The target is a bacterial OmpR/PhoB-type domain-containing protein.

Target sequence: MLEISLHRPDRIIFEGKEVKVTTIGFSLLYLLAQHRGQVVSYKDILKKLWKDEDVAIYTQINYHICRIRKDISKAINNKSRYVKKIRIIFKTVPGRGLMLDIKEKELETNF

Starting binder sequence: SKKEEKKLVKKMQKVFQDYEKEADEFVDKVEEEGKNTLSEKEKKKLMDKFLDRADNKFEKQYKDFERKMKKLKQ

The two are predicted to dock like this:
């Protein structure tokens, strides 16, 4: 269960645990949640979250998703049970973009 | 120069792809072997050790990339 609420834009909730995120991290997750199960291209992420189309920013996007996964893993006591699930849900699609690959009933949004 | 910037970006993209592949392969290997031979506690120890090392290495490589890009854009 992943919960994303605009009323608390400095954190998400994963499996009942609060995970603090940066402003960009939250905005990235909010964008991916709006397109749950669909790849959001690096180009579209740049346009929505950065006003600069510098290709160096693609590496920043990848850094942010890695940071989000790491922060979630730290909040969970049972890493071995969830680590693969986290990597599947917060998915990178090589050469294309990012996807929040989670079932609708496992995602709660309050926008 | 733009040529040097593109070279650094391409290198960092490769670093990211290698990091992703190594992490995925390790996780799959531990889960496959764990079916038969590892307790949940042993899996946790292996996952914690490997992922912490891999994540820290990637973060250092990314910070180094950022520093080099700033120097090129001066």
């Amino acid at each position: 269960m992943l919960e994303i609420s605009l009323h608390r834009p400095d954190r998400i909730i994963f499996e009942g645990k609060e995970v603090k995120v940066t402003t960009i991290g939250f905005s990235l997750l909010y964008l991916l949640a709006q397109h749950r199960g669909q790849v959001v291209s690096y180009k579209d992420i740049l346009k929505k979250l950065w006003k600069d189309e510098d290709v160096a920013i693609y590496t920043q996007i990848n850094y942010h998703i890695c940071r989000i996964r790491k922060d979630i893993s730290k909040a969970i006591n049972n890493k071995s049970r969830y680590v693969k699930k986290i990597r599947i849900i917060f998915k990178t699609v090589p050469g294309r973009g990012l996807m929040l690959d989670i079932k609708e009933k496992e995602l709660e949004t309050n926008f | 120069s733009k040529k040097e910037e593109k070279k650094l970006v391409k290198k960092m993209q490769k670093v990211f792809q290698d990091y992703e592949k190594e992490a995925d392969e390790f996780v799959d290997k531990v889960e496959e072997e764990g079916k038969n031979t590892l307790s949940e506690k042993e899996k946790k120890k292996l996952m914690d050790k490997f992922l912490d090392r891999a994540d820290n290495k990637f973060e250092k490589q990314y910070k180094d990339f950022e520093r080099k890009m700033k120097k090129l854009k001066q």

All structures and binding outcomes described here come from computation, not from measurement.

The first step makes two swaps in the binder's first helix, E20→L and D24→N. E20 forms salt bridges with target R69 and R87 and hydrogen bonds with T92 and the R87 backbone, while D24 also pairs with R87. Predicted affinity falls sharply, and no reliable pose emerges. Removing both negative charges probably leaves the arginines without partners, though the swaps cannot be judged separately. The starting binder remains the best design so far.

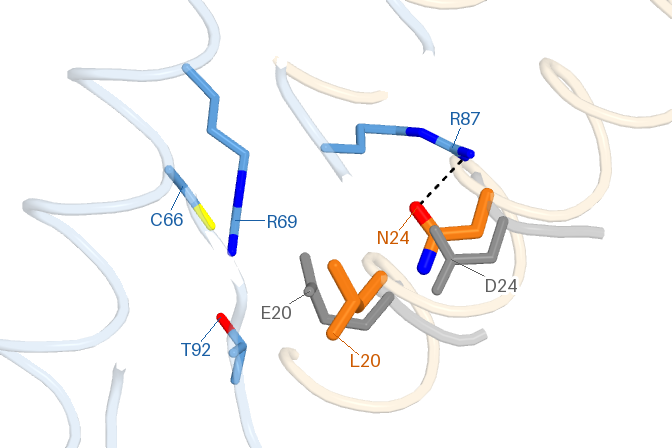
E20→L and D24→N near target R69, R87 and T92, with old side chains in gray, new ones in orange and target residues in blue. Throughout, dashed lines are the polar contacts of just the one model drawn; the text follows the consensus of the predictions, so the two can differ.

Next come Q13→E and Y62→L. Binder Q13 grazes target Y58 and T59, and Y62, on the second helix, rests against target T59, Q60 and Y63. The result is a predicted loss, so neither is kept. E13 only brushes target Y58, and L62 retains Y63 alone. Reduced coverage by the smaller leucine may contribute, but so may the added charge.

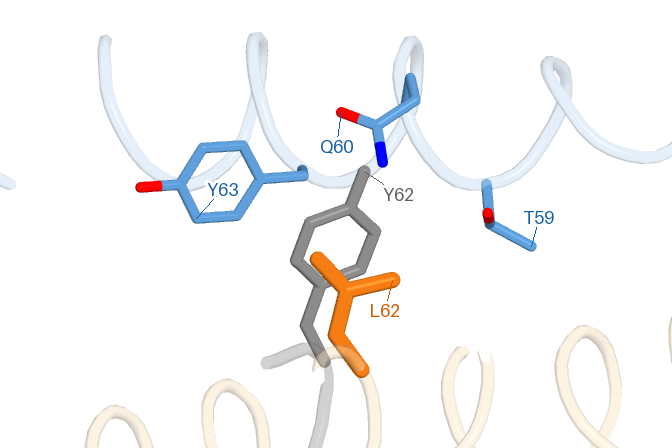
Y62→L beside target T59, Q60 and Y63.

D48→H replaces a second-helix residue that has no consistent contact with the target. Predicted affinity is essentially unchanged. The histidine lies against target N78 and hydrogen bonds to it, but this apparently adds little, and D48 stays.

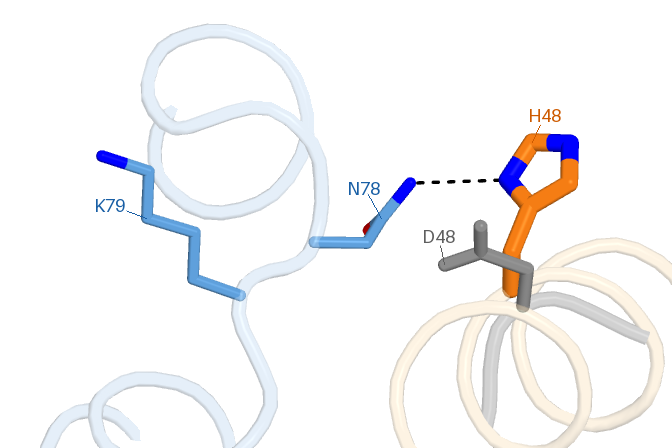
D48→H beside target N78 and K79.

One turn away, K44→I changes a lysine that only skims target N77 and S80. The model shows no clear gain or loss. I44 leans on target K79, and binder E31 and K43 pick up contacts with S80, yet the extra contacts do not earn the swap a place.

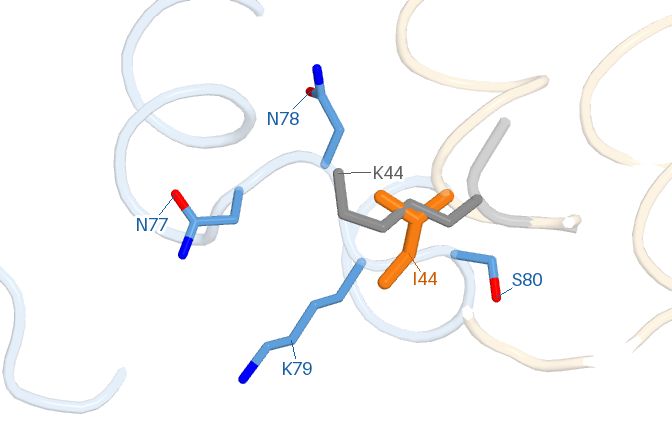
K44→I near target N77, N78, K79 and S80.

E20→R reverses the charge of the glutamate that bridges target R69 and R87 and bonds to T92. This is predicted to destabilize the complex severely, and it is discarded. The binder has no dependable placement. A positive side chain between two arginines would likely repel them, and this lone swap points to E20 as an anchor.

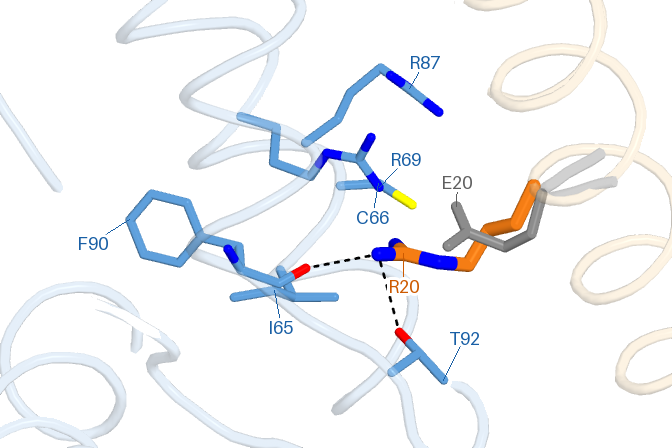
E20→R among target R69, R87, F90 and T92.

K44→R returns to the lysine at the fringe of target N77 and S80. Predicted affinity holds level, and the lysine stays. The arginine settles against S80. With isoleucine also tolerated, this position seems to matter little.

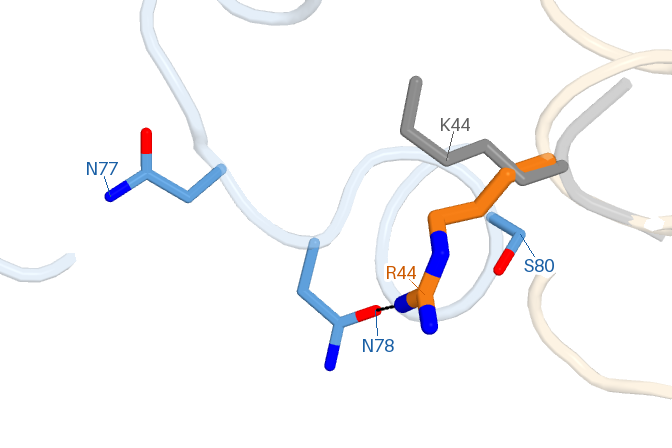
K44→R near target N77, N78 and S80.

The next step combines V9→I with Y62→L. Binder V9 sits against target A56, and Y62 covers target T59, Q60 and Y63. A large predicted loss rules the pair out. No trustworthy pose is available to explain it. Isoleucine could crowd A56 while leucine covers less surface, but that is conjecture.

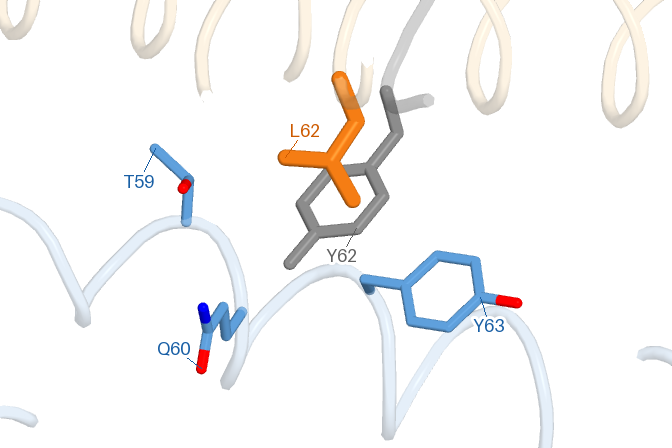
Y62→L with target T59, Q60 and Y63.

V9→Y and Y62→S alter the same two contacts, with target A56 and with T59, Q60 and Y63. Predicted affinity falls steeply, and both are dropped. Y9 touches target A56 and Y58 and bonds to the A56 backbone, but S62 hardly reaches Y63, which binder F58 also loses. The new contacts probably cannot make up for uncovering Y63.

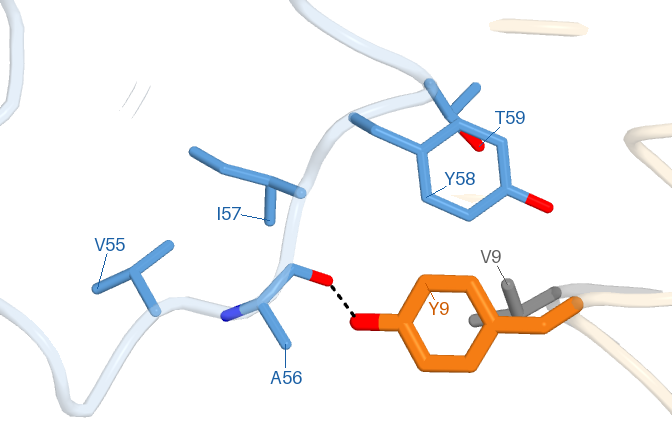
V9→Y beside target V55, A56, I57, Y58 and T59.

F16→L and V27→Q both lie on the first helix, where F16 rests on target N62, C66 and T92, and V27 on K84. The pair is predicted to destabilize the complex greatly and is set aside. The model cannot place the binder with confidence. Losing the ring, making position 27 polar, or both could weaken the nonpolar packing.

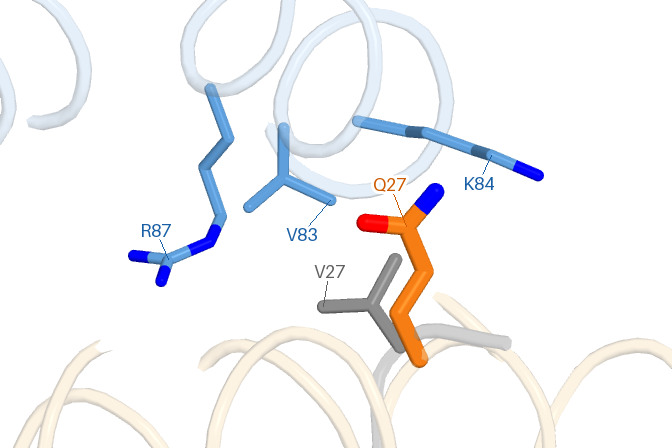
V27→Q overlaid on the earlier design's pose, near target V83, K84 and R87.

D55→W changes a second-helix aspartate whose only contact is with target K70. Predicted affinity rises, making this the best design so far. W55 spreads over target Y63, C66, R67 and K70. Its broad ring likely buries surface that aspartate cannot reach, including the nonpolar stems of the two basic side chains.

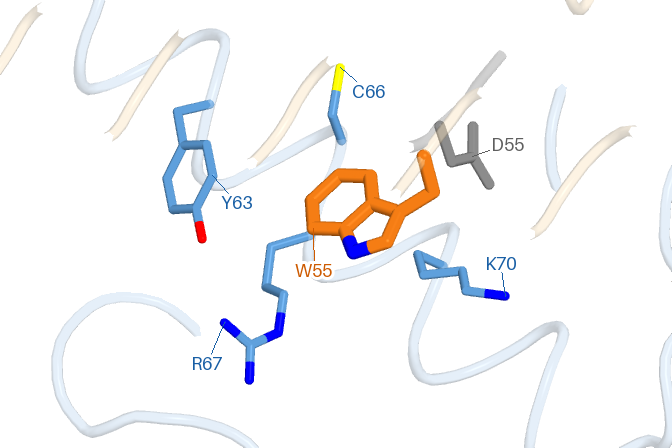
D55→W against target Y63, C66, R67 and K70.

On this new background, D24→E lengthens the partner of target R87, and W55→Q replaces the ring lying across Y63, C66, R67 and K70. The predicted loss is large, so the pair is rejected. No credible pose results. Since E24 keeps its charge, the missing ring is a natural suspect, although the longer acid may also fit poorly.

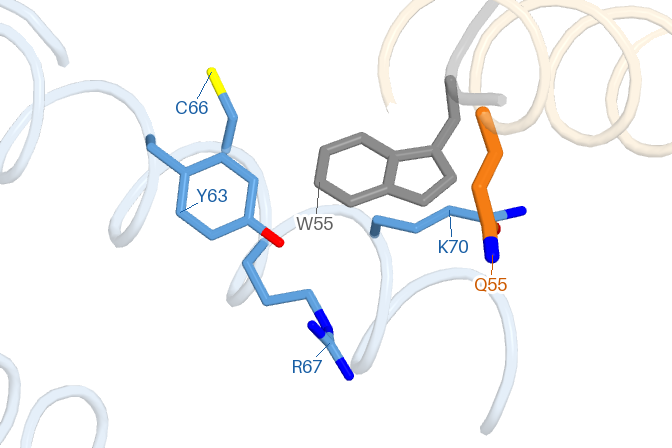
W55→Q overlaid on the earlier design's pose, near target Y63, C66, R67 and K70.

V27→K and D48→G follow. In the best design so far, V27 nestles against target V83, K84 and R87, and D48 hydrogen bonds to N78. Predicted affinity falls, and neither carries forward. K27 contacts S80 instead, and G48 scarcely meets N78. Lysine may be unwelcome near basic K84 and R87, and glycine may loosen the helix.

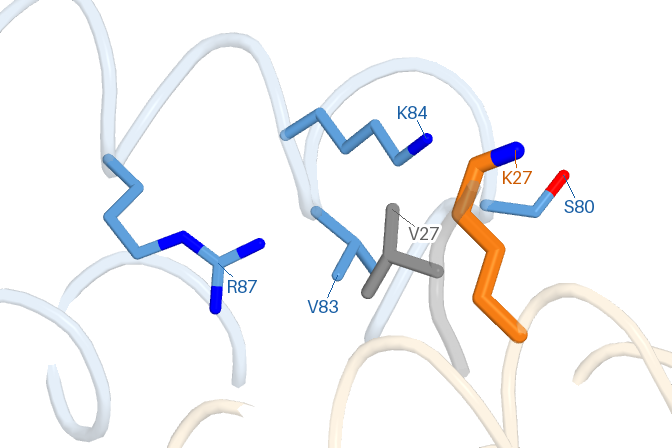
V27→K near target S80, V83, K84 and R87.

W55→E, made alone, puts an acid in place of the ring covering target Y63, C66, R67 and K70. It is predicted to destabilize the complex, and W55 stays. Glutamate touches only K70, as the original aspartate did. Despite its positive charges, this patch appears to reward broad packing more than an opposite charge.

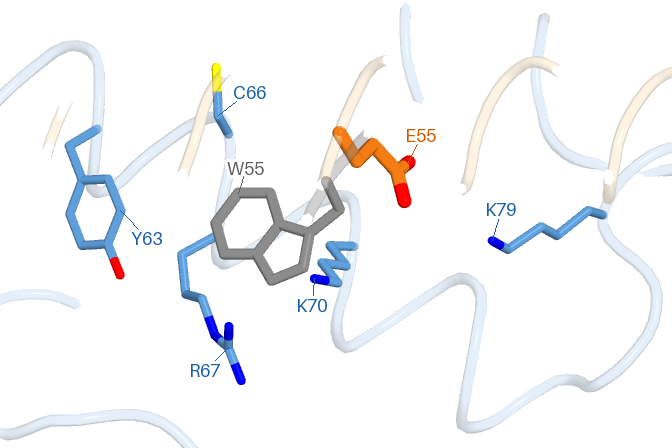
W55→E near target Y63, C66, R67 and K70.

D24→P and Y62→L replace the binder's salt-bridge partner for target R87 and a ring now resting on Q60 and Y63. Predicted affinity barely moves, and the pair is not adopted. P24 lies against target K84 and R87, L62 keeps Y63, and binder E66 gains a hydrogen bond to Q60. These contacts may compensate. The D24 salt bridge thus looks dispensable here, and the earlier losses involving L62 cannot be pinned on leucine alone.

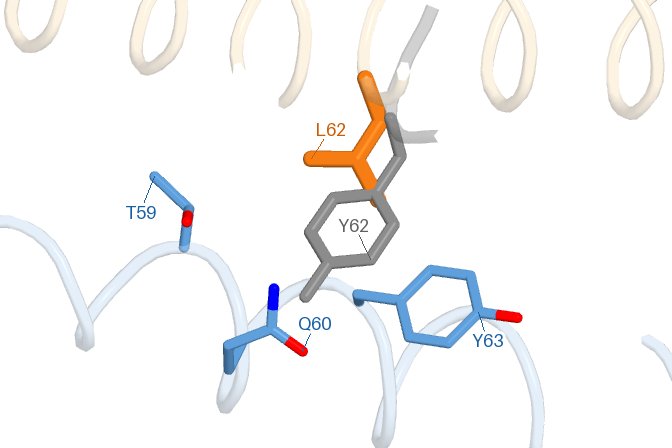
Y62→L next to target T59, Q60 and Y63.

Y62→F removes the hydroxyl from the ring on target Q60 and Y63, while K73→R changes a lysine that only brushes target D54. A predicted gain makes this the best design so far. F62 covers target T59 as well as Q60 and Y63, and R73 forms a salt bridge with D54. Elsewhere, binder D52 pairs with target K74. Better ring packing and arginine's reach are both plausible causes, and neither is isolated.

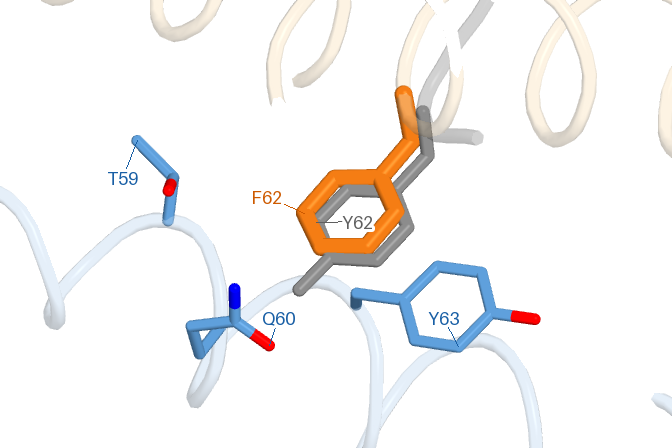
Y62→F against target T59, Q60 and Y63.

E31→Q and D48→A each remove a negative charge. Binder E31 hydrogen bonds to target S80 and the R81 backbone, and D48 to N78. Predicted affinity falls, so both acids stay. Q31 bonds to the S80 backbone instead, and A48 is almost out of reach of N78. Weaker polar contacts and less attraction to this basic region may explain the loss.

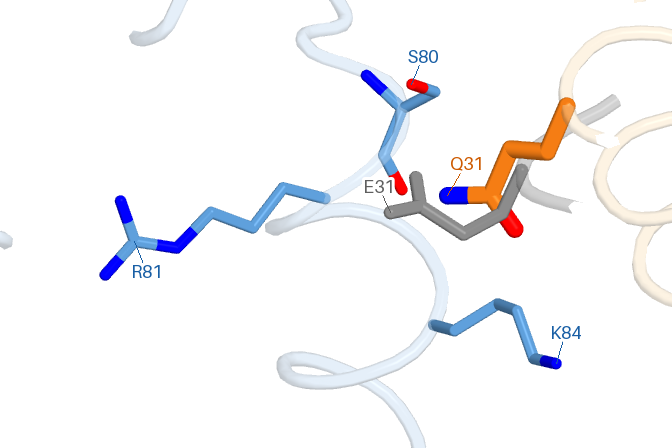
E31→Q near target S80, R81 and K84.

A23→P and M47→E change a first-helix alanine that grazes target R87 and a second-helix methionine lying on S80 and V83. The complex is predicted to be about as stable as before, and neither is retained. P23 just reaches V83. E47 hydrogen bonds to S80, while binder E31 loses its bonds to S80 and R81, so gains and losses may cancel.

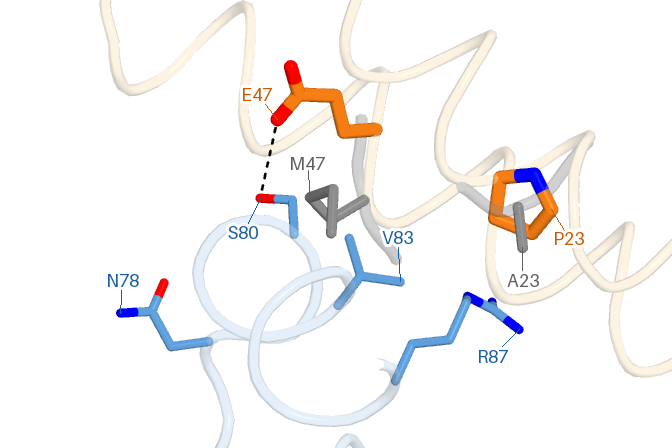
M47→E and A23→P near target N78, S80, V83 and R87.

Q13→M replaces a glutamine that now hydrogen bonds to target N62. There is no appreciable change in predicted affinity, and Q13 stays. M13 rests on target T59, and binder F16 gains T59 while losing C66 and T92. This looks like an even exchange of contacts.

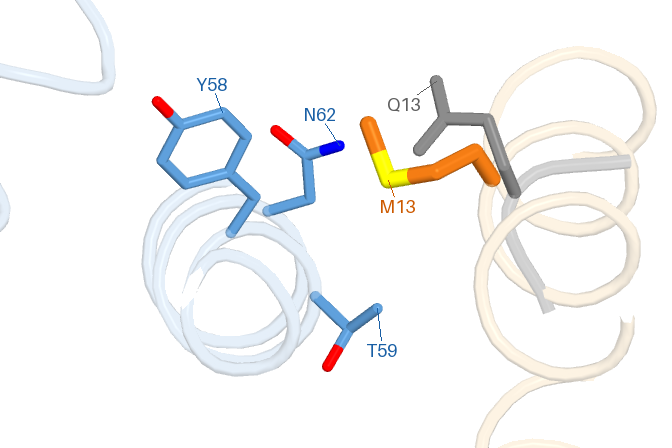
Q13→M near target Y58, T59 and N62.

A23→H and D28→N alter the alanine at the edge of target R87 and an aspartate that forms a salt bridge with K84. Predicted affinity rises, and both swaps are kept. H23 only lightly touches V83 and R87, N28 hydrogen bonds to K84, and binder E20 loses its backbone hydrogen bond with R87. These contacts do not explain the gain, and neither swap can be credited alone.

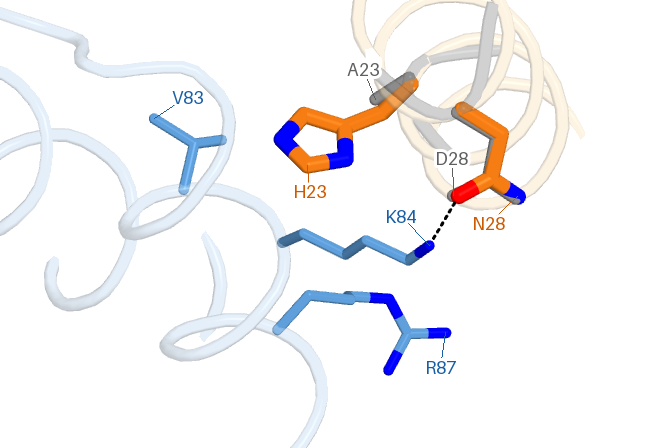
D28→N and A23→H near target V83, K84 and R87.

This design is the best overall. It carries A23→H, D28→N, D55→W, Y62→F and K73→R, with a confidently modelled interface and a large predicted gain in affinity over the start.

Final binder sequence: SKKEEKKLVKKMQKVFQDYEKEHDEFVNKVEEEGKNTLSEKEKKKLMDKFLDRAWNKFEKQFKDFERKMKKLRQ

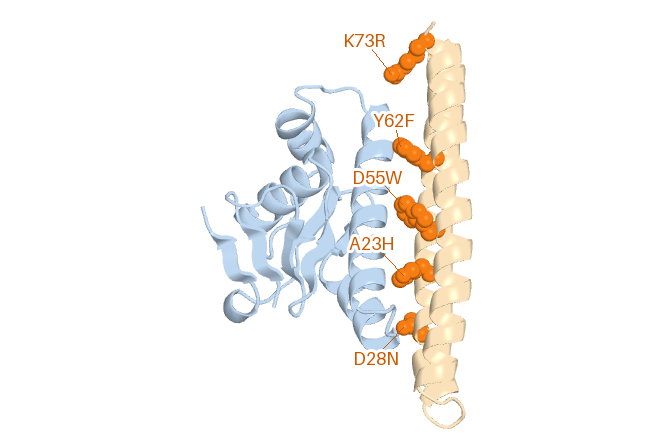
The whole final complex, with the target in pale blue, the binder in pale orange and the changed side chains as orange spheres.

For this target, the predictions favor an aromatic core bordered by well-placed polar groups. The clearest preferences are glutamate at binder position 20, between target R69 and R87, and tryptophan at 55, across target Y63, C66, R67 and K70. Binder F16, Y19, F58 and F62 extend the aromatic cover along the target helix from T59 to C66, although of these only 16 and 62 were varied, always alongside another swap.

Evidence from paired swaps more tentatively favors valine at binder positions 9 and 27, arginine at 73 facing target D54, the E31 and D48 combination near target N78, S80 and R81, and H23 together with N28. Positions 13 and 44 tolerate some variation, and an added contact there or at 48 brings no predicted gain by itself.

The predictions argue most clearly against a positive charge at binder position 20 and an acid in place of W55. With less certainty, they also disfavor serine at 62, a smaller side chain at 16, and polar or basic residues at 27.